# Mutations in a nanobody directed at an Actinomycetes helix-turn-helix protein

Target, a helix-turn-helix protein from Actinomycetes: MNLSDLKTSAQVHDEQRHDPEFRSEWDRTAFANDVALRILRYRQEHGLTQAGLAREVGMTQSVIARLESGDQPPSIATLVKLSKGTGMDFNIKVSGGAVEFIAA

Starting nanobody, numbered sequentially along the chain: QLQLVETGGGLVKPGGSLRLSCVVSGFPLRLFFMAWVRQAPGKELEWVSTINGKSGKPYYEDSVRGRFTISTDNAKNTLYLQMSSLKPEDTAVYYCARVDYYSSTGTISYDPWGQGTQVTVSS

This is the structural model for those sequences.
């Protein structure tokens, strides 16, 4: 039994507070945040520092730190380096002015 | 392993104050929108407040605006809800949760959830 099974994901009434600004903020940041999380998890699983991961993927430590911050989405070239050095696969969709990961 | 642990609930008289805490493990809360959701006895889950973990921009349900304040401490990876001017209708189990949004459907959902902390406002 996982945590989602222990707590109902019952529909929560949320219409009162959702507005276009929330959606715009979400769409702008979600891709960068997801990449940041993947990198953080990879480092933790492999016992790596930011500098250690940077060496493995051919980047500087400062680039890894910037990616983990989630402040800006990575370039395609950056995703290729990450994939090559870590074996991560990135399935992405660009539509409606937004970038998102596609579940396999 | 993802874990959210709420604390700070208790019994308080009308007009009183409580501060709820939610300690987050397994992900950095600054990369997510985080929410407080509550369930009163016999009632549906109600959204209370959301915060953008990075910017600190808060959103509030109308009935708590001006009385509740959501905040974060990124160094402690902890989400807070400061509740003031509490009323009997605020009695509920309060959960913290991570917000998920599905841009393809425009749907908001909450996963994972904490175990909840009871708040009781009574004379």
């Amino acid at each position: 039994m996982n945590l989602s099974d222990l707590k109902t994901s019952a529909q929560v009434h949320d219409e009162q507070r959702h507005d276009p600004e929330f959606r715009s903020e979400w769409d702008r940041t979600a891709f960068a945040n997801d990449v940041a999380l993947r990198i953080l998890r990879y480092r933790q699983e492999h016992g790596l520092t930011q500098a250690g991961l940077a060496r493995e993927v051919g980047m500087t430590q400062s680039v890894i730190a910037r990616l983990e911050s989630g402040d800006q989405p990575p370039s395609i070239a950056t995703l290729v380096k990450l994939s090559k050095g870590t074996g991560m696969d990135f399935n992405i969709k660009v539509s409606g002015g937004a970038v998102e990961f596609i579940a396999a | 392993q993802l874990q959210l642990v709420e604390t700070g609930g208790g019994l308080v008289k009308p007009g009183g104050s409580l501060r709820l805490s939610c300690v987050v493990s397994g992900f950095p809360l600054r990369l997510f929108f985080m929410a407080w959701v509550r369930q009163a006895p016999g009632k549906e889950l109600e959204w209370v407040s959301t915060i953008n973990g990075k910017s600190g921009k808060p959103y509030y349900e109308d009935s708590v605006r001006g009385r509740f304040t959501i905040s974060t401490d990124n160094a402690k990876n902890t989400l807070y809800l400061q509740m003031s001017s509490l009323k009997p209708e605020d009695t509920a189990v309060y959960y913290c949760a991570r917000v998920d949004y599905y841009s393809s459907t425009g749907t908001i959902s909450y996963d994972p959830w904490g175990q909840g902390t009871q708040v009781t406002v009574s004379s």

All structures and effects on binding are a prediction model's presumably reasonable guesses, and none was measured.

(1) V99P+D100Q, in CDR3, gave a predicted gain over the starting nanobody. V99 had grazed target F22 and W26, and D100 had grazed W26. P99 kept only a light touch on W26, but Q100 packed against it. A longer, neutral side chain may suit the indole ring better than a carboxylate, although neither mutation was tested alone. Both were carried forward.

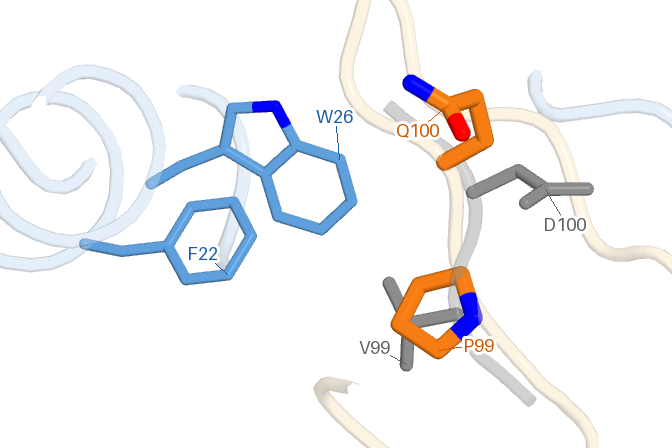
V99P+D100Q beside target F22 and W26, with old side chains gray, new ones orange and target residues blue. In every panel, a dashed line is a polar contact in that particular model; the text goes by what most predictions agree on, which may be fewer bonds.

(2) F33T+S109R came out far behind the best design so far in the prediction. In CDR1, F33 had rested against target F22, E25 and W26, whereas S109 in CDR3 only brushed target S9. The mutant could not be placed reliably, so lost aromatic packing is a plausible but unconfirmed cause.

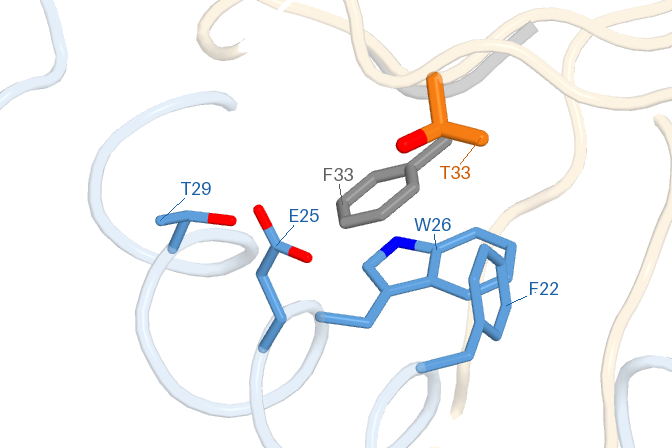
F33T with target F22, E25, W26 and T29.

(3) P99A+S104K, both in CDR3, produced a large predicted loss. P99 had only skimmed target W26, and S104 target K93 and E100. These marginal contacts do not explain the result, and no dependable complex was obtained. Proline may have helped by restricting the loop's shape.

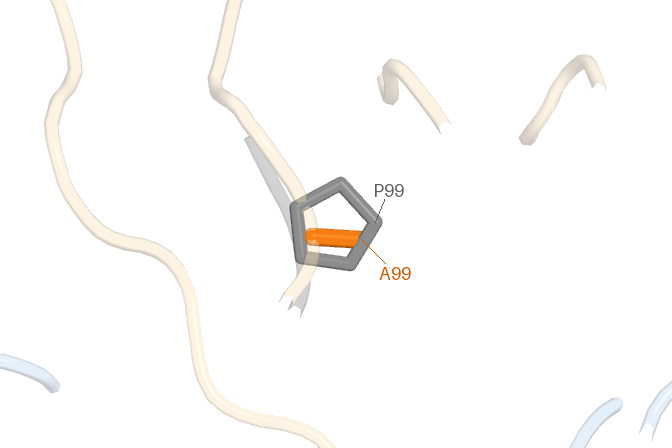
P99A in the nanobody's CDR3.

(4) With R30K+Y110N, predicted binding was greatly reduced. R30 in CDR1 had hydrogen-bonded to the backbone of target E68 and S69. Y110 in CDR3 had lain against target V12 while bonding to D14 and Q16. The mutant's placement was uncertain, but lysine lacks arginine's spread of hydrogen-bond donors, and asparagine lacks tyrosine's ring and reach.

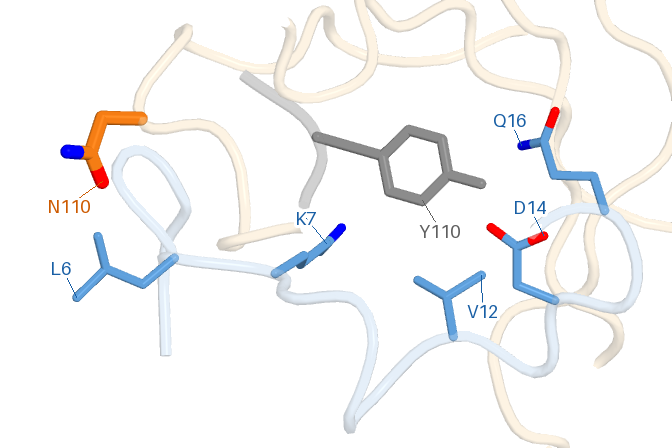
Y110N, overlaid on the earlier pose, with target V12, D14 and Q16.

(5) S55I+P99F was computed to be unfavorable. In CDR2, I55 replaced serine's hydrogen bond to target E25 with simple packing. F99 reached target Q16, F22 and W26, but nanobody I108 lost its hold on Q16 and F22, and nanobody K54 lost its salt bridge to target D71. The new ring may have competed for surface that was already covered.

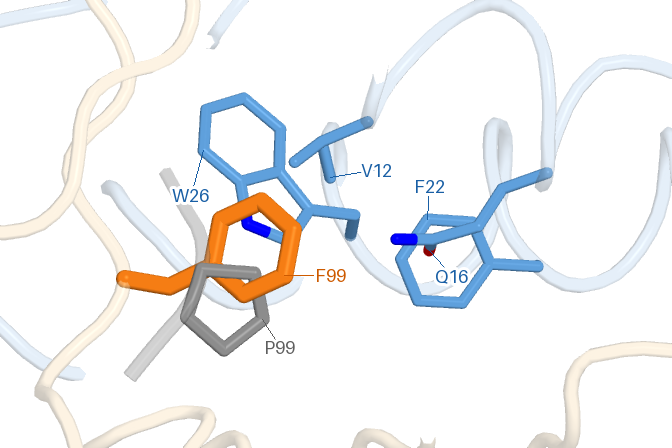
P99F with target V12, Q16, F22 and W26.

(6) The CDR3 mutant Y101I+G106I came out behind in the prediction. Y101 had spanned target F22, R23 and W26, whereas I101 retained only the packing and backbone hydrogen bond with W26. I106 lost glycine's faint contact with target R17. The nanobody shifted and its R30 bonds broke, perhaps because isoleucine could not cover the same patch as a broad ring.

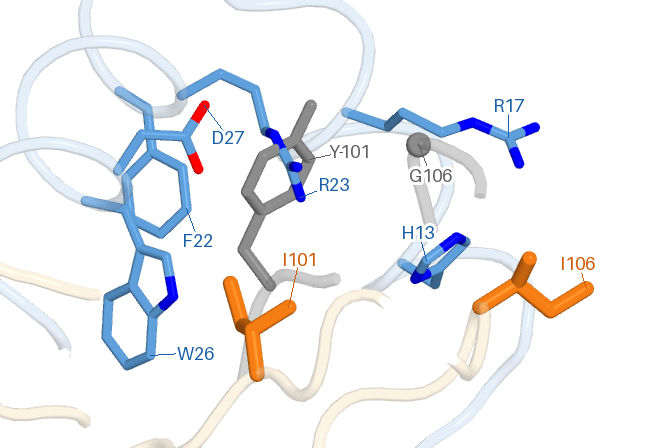
Y101I+G106I with target R17, F22, R23 and W26.

(7) F32A+N52S improved predicted binding. In CDR1, A32 gave up phenylalanine's packing against target L37 and merely grazed N33, while nanobody F27 took over the L37 contact. In CDR2, S52 preserved the hydrogen bond to target E25, and nearby K54 traded its bond to target S69 for bonds to N33 and G70. Smaller side chains may have let the loops settle differently. Both mutations were kept.

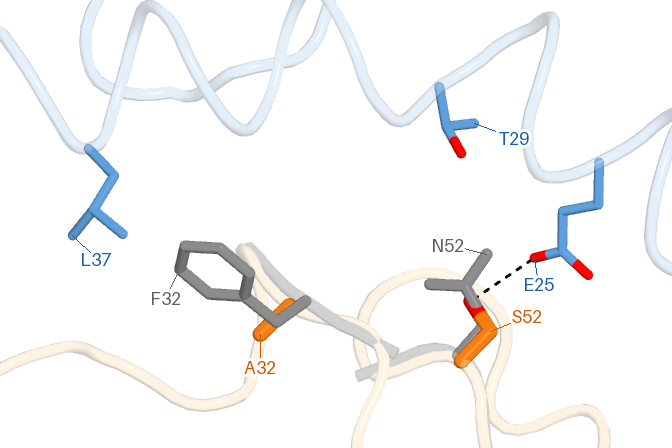
F32A+N52S with target E25, T29 and L37.

(8) P28F+T50S was computed to be strongly unfavorable relative to mutant 7. P28 in CDR1 had sat against target L40, but F28 found no stable partner. T50 in CDR2 had both packed against and hydrogen-bonded to target Q16, which S50 hardly reached. The nanobody moved, losing the packing of its L31 against target N33 and A36. Either mutation could have been responsible.

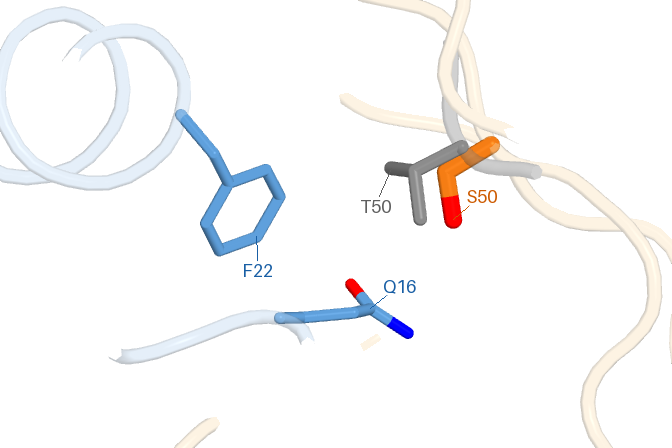
T50S with target Q16 and F22.

(9) A32F+I108G led to a predicted loss. The restored F32 reclaimed target L37, and nanobody F27 lost that contact. In CDR3, I108 had packed against target D14 and R17, whereas G108 only brushed S9 and R17. Glycine probably removed useful bulk and loosened the loop, though its effect cannot be separated from the reversion.

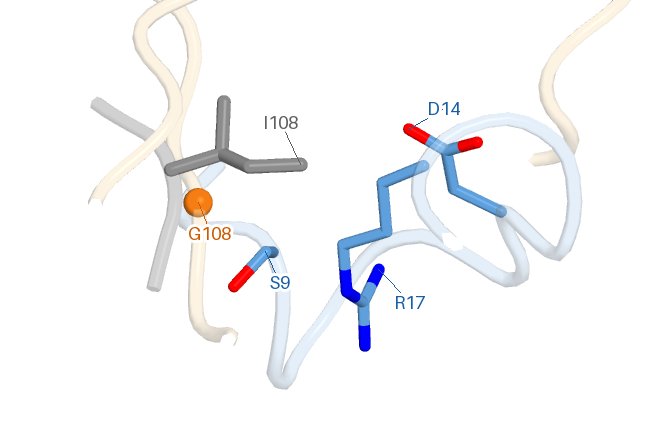
I108G with target S9, D14 and R17.

(10) For L31Y+S109T, predicted binding was reduced. L31 in CDR1 had fitted against N33 and A36 on a target helix, but Y31 lay against D71 in a shifted complex. T109 lost serine's slight contact with target T8, and nanobody L45 lost its backbone bond to target H13. Tyrosine may have been too large for the leucine site.

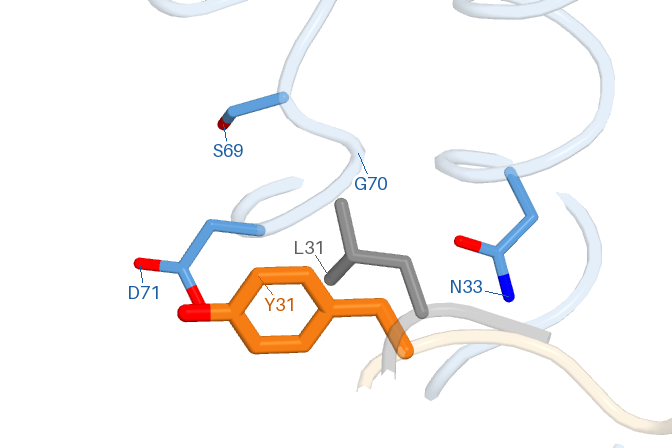
L31Y with target N33, S69, G70 and D71.

(11) A32Q+F33L fell far behind in the prediction. Q32 gained packing against target N33, but L33 held only W26 of the three target residues that F33 had covered. The nanobody changed position and lost packing at its P28 and L31. As in mutant 2, the result suggested that position 33 needs an aromatic face.

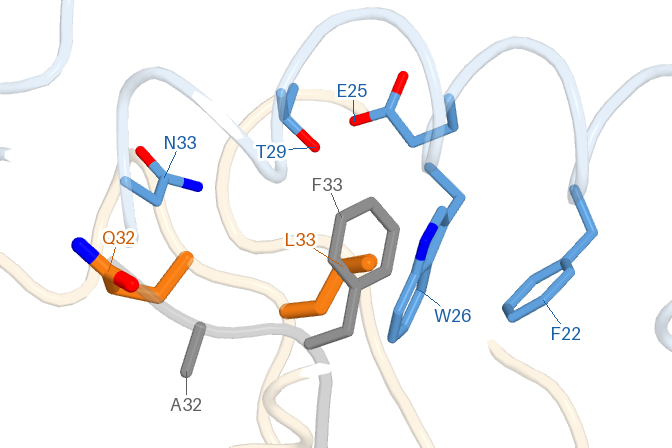
A32Q+F33L with target F22, E25, W26 and N33.

(12) R98I+T107V, in CDR3, was computed to be unfavorable. R98 had only grazed target L37, I98 had no lasting contact, and neither residue at 107 engaged the target steadily. Elsewhere, nanobody L31 lost its packing against target N33 and nanobody G26 gained a bond to target Q44. The direct contacts offered no clear explanation.

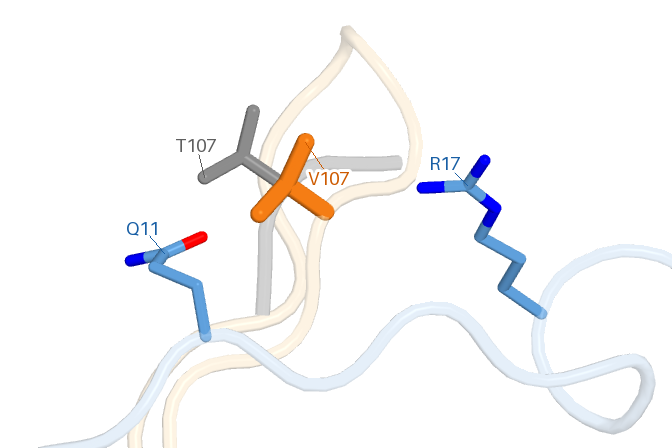
T107V with target Q11 and R17.

(13) L29V+T107S came out ahead in the prediction. Position 29 in CDR1 had no stable target contact before or after, and S107 only brushed target S9, so the benefit was probably indirect. Nanobody P28 replaced F27 against target L37, Q100 packed against target W26, and K54 regained its bond to target S69, although S52 lost its bond to target E25. This mutant became the best design so far.

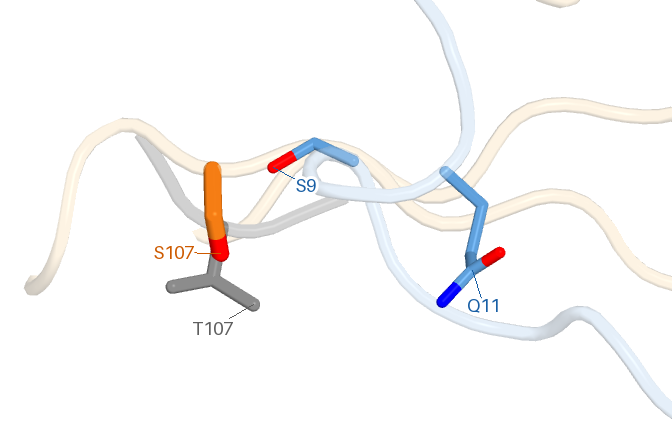
T107S with target S9 and Q11.

(14) L31H+S103R brought a large predicted loss against mutant 13. In CDR3, R103 turned a hydrogen bond with target D27 into a salt bridge and added packing against A98. H31, however, exchanged leucine's packing against target N33, A36 and L37 for D71, and the displaced nanobody lost its R30 bonds. The resemblance to L31Y suggested that polar rings fit poorly here.

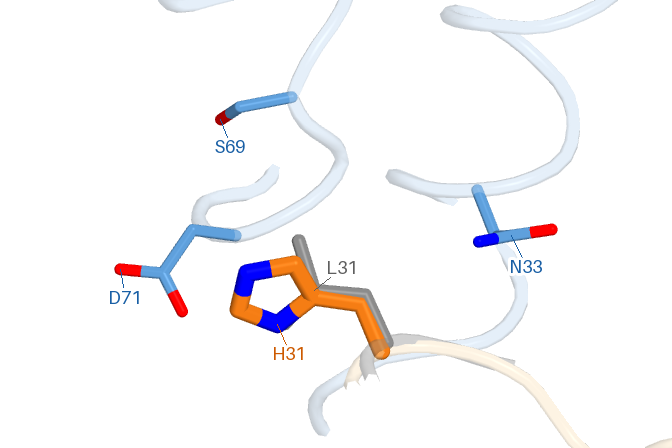
L31H with target N33, S69 and D71.

(15) F33W+D111I sharply reduced predicted binding. W33 met the same target residues as F33, namely F22, E25 and W26. In CDR3, D111 had no steady partner, and I111 only skimmed target L6, T8 and S9. The contacts left the loss unexplained, though an oversized ring or an altered CDR3 shape could have contributed.

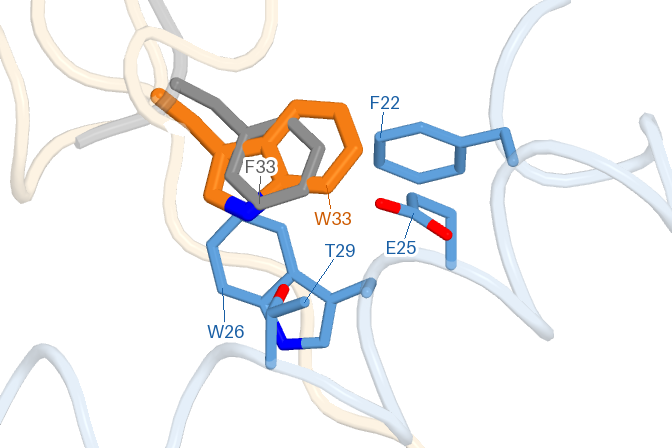
F33W with target F22, E25, W26 and T29.

(16) K54V+Y110F was computed to be highly unfavorable. K54 had bonded to the backbone of target S69 and G70 and paired with D71, whereas the short, uncharged V54 simply leaned on target E25. F110, lacking the hydroxyl, lost target V12, D14 and Q16 and only grazed T8. The nanobody shifted, plausibly because two polar anchors disappeared together.

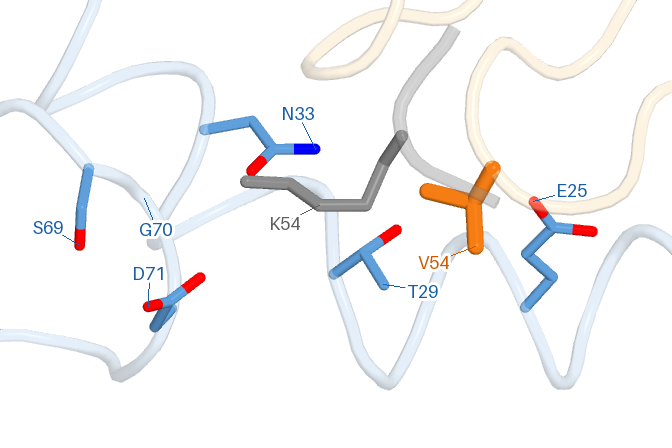
K54V with target E25, S69, G70 and D71.

(17) K57Y+Y110S finished far behind in the prediction. In CDR2, Y57 replaced a salt bridge to target E21 with a hydrogen bond, while S110 kept none of tyrosine's contacts. The nanobody moved, and its framework residues L45 and W47 lost their backbone bonds to target H13. Y110 may help hold that target loop against the framework.

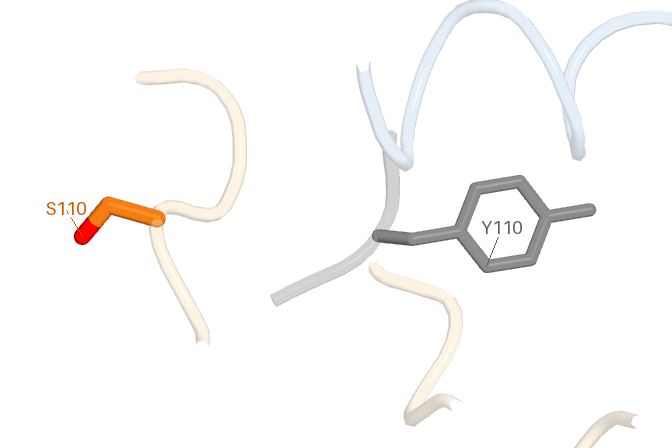
Y110S in the nanobody's CDR3.

(18) Y102F+I108L, in CDR3, resulted in a predicted loss. Y102 had scarcely touched target E100, whereas F102 packed against R17, F22, R23 and W26. L108 kept target Q16 and F22 but exchanged R17 for W26. Meanwhile nanobody Q100 lost target W26 and Y101 lost target F22, so the new contacts apparently displaced established ones.

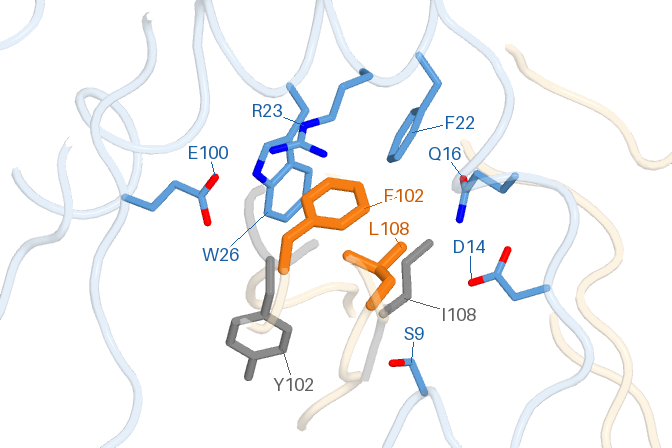
Y102F+I108L with target Q16, F22, R23 and W26.

(19) With Y59V+D111I, predicted binding was much reduced. Y59 in CDR2 had covered target E21 and F22, and the smaller V59 met D19 and F22. Position 111 remained without a stable partner, while nanobody Q100 lost target W26 and S103 lost its bond to target D27. The missing ring may have mattered, but so may D111I, which was shared with mutant 15.

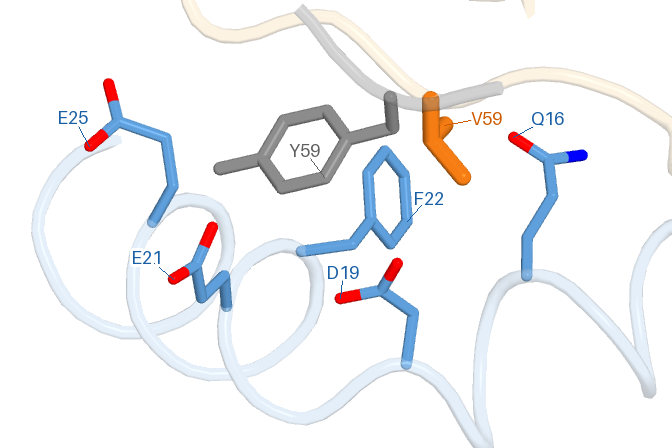
Y59V with target D19, E21 and F22.

The best design overall was mutant 13, which carried L29V+F32A+N52S+V99P+D100Q+T107S. Its interface was modelled with confidence, and it came out far ahead of the starting nanobody in the prediction.

Final sequence: QLQLVETGGGLVKPGGSLRLSCVVSGFPVRLAFMAWVRQAPGKELEWVSTISGKSGKPYYEDSVRGRFTISTDNAKNTLYLQMSSLKPEDTAVYYCARPQYYSSTGSISYDPWGQGTQVTVSS

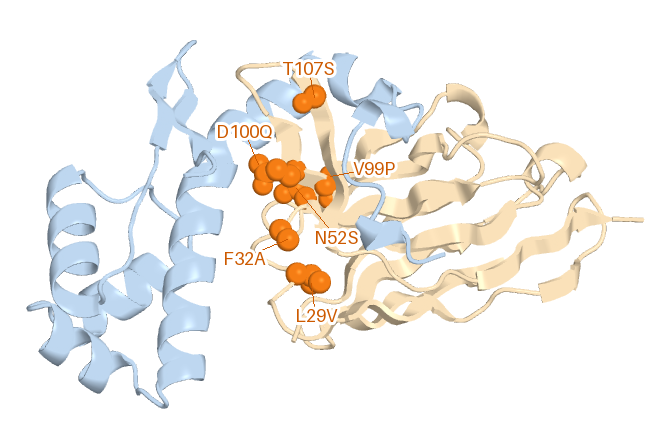
The final complex, with the target pale blue, the nanobody pale orange and side chains differing from the start as orange spheres.

The predictions favor a binder that surrounds the target's helical F22 and W26 patch with aromatic side chains at F33, Y59 and Y101, supported by a neutral Q100 and a branched I108. Along target V12 to Q16, they favor tyrosine at binder position 110, which supplies both packing and hydrogen bonds, together with framework L45, W47 and W113. Compact nonpolar residues at binder P28 and L31 suit the target helix bearing N33, A36 and L37. Basic side chains complete the interface, with binder R30 bonding to the backbone of target E68 and S69, K54 pairing with target D71, and K57 with target E21.

Around these anchors, the predictions favor the smaller residues V29, A32, S52 and S107, along with P99. They disfavor replacing F33 or Y110, placing polar rings at position 31 or isoleucine at 111, and adding CDR3 bulk or packing that displaces existing contacts. Because every mutant carried two mutations, each of these single-position preferences remains an inference.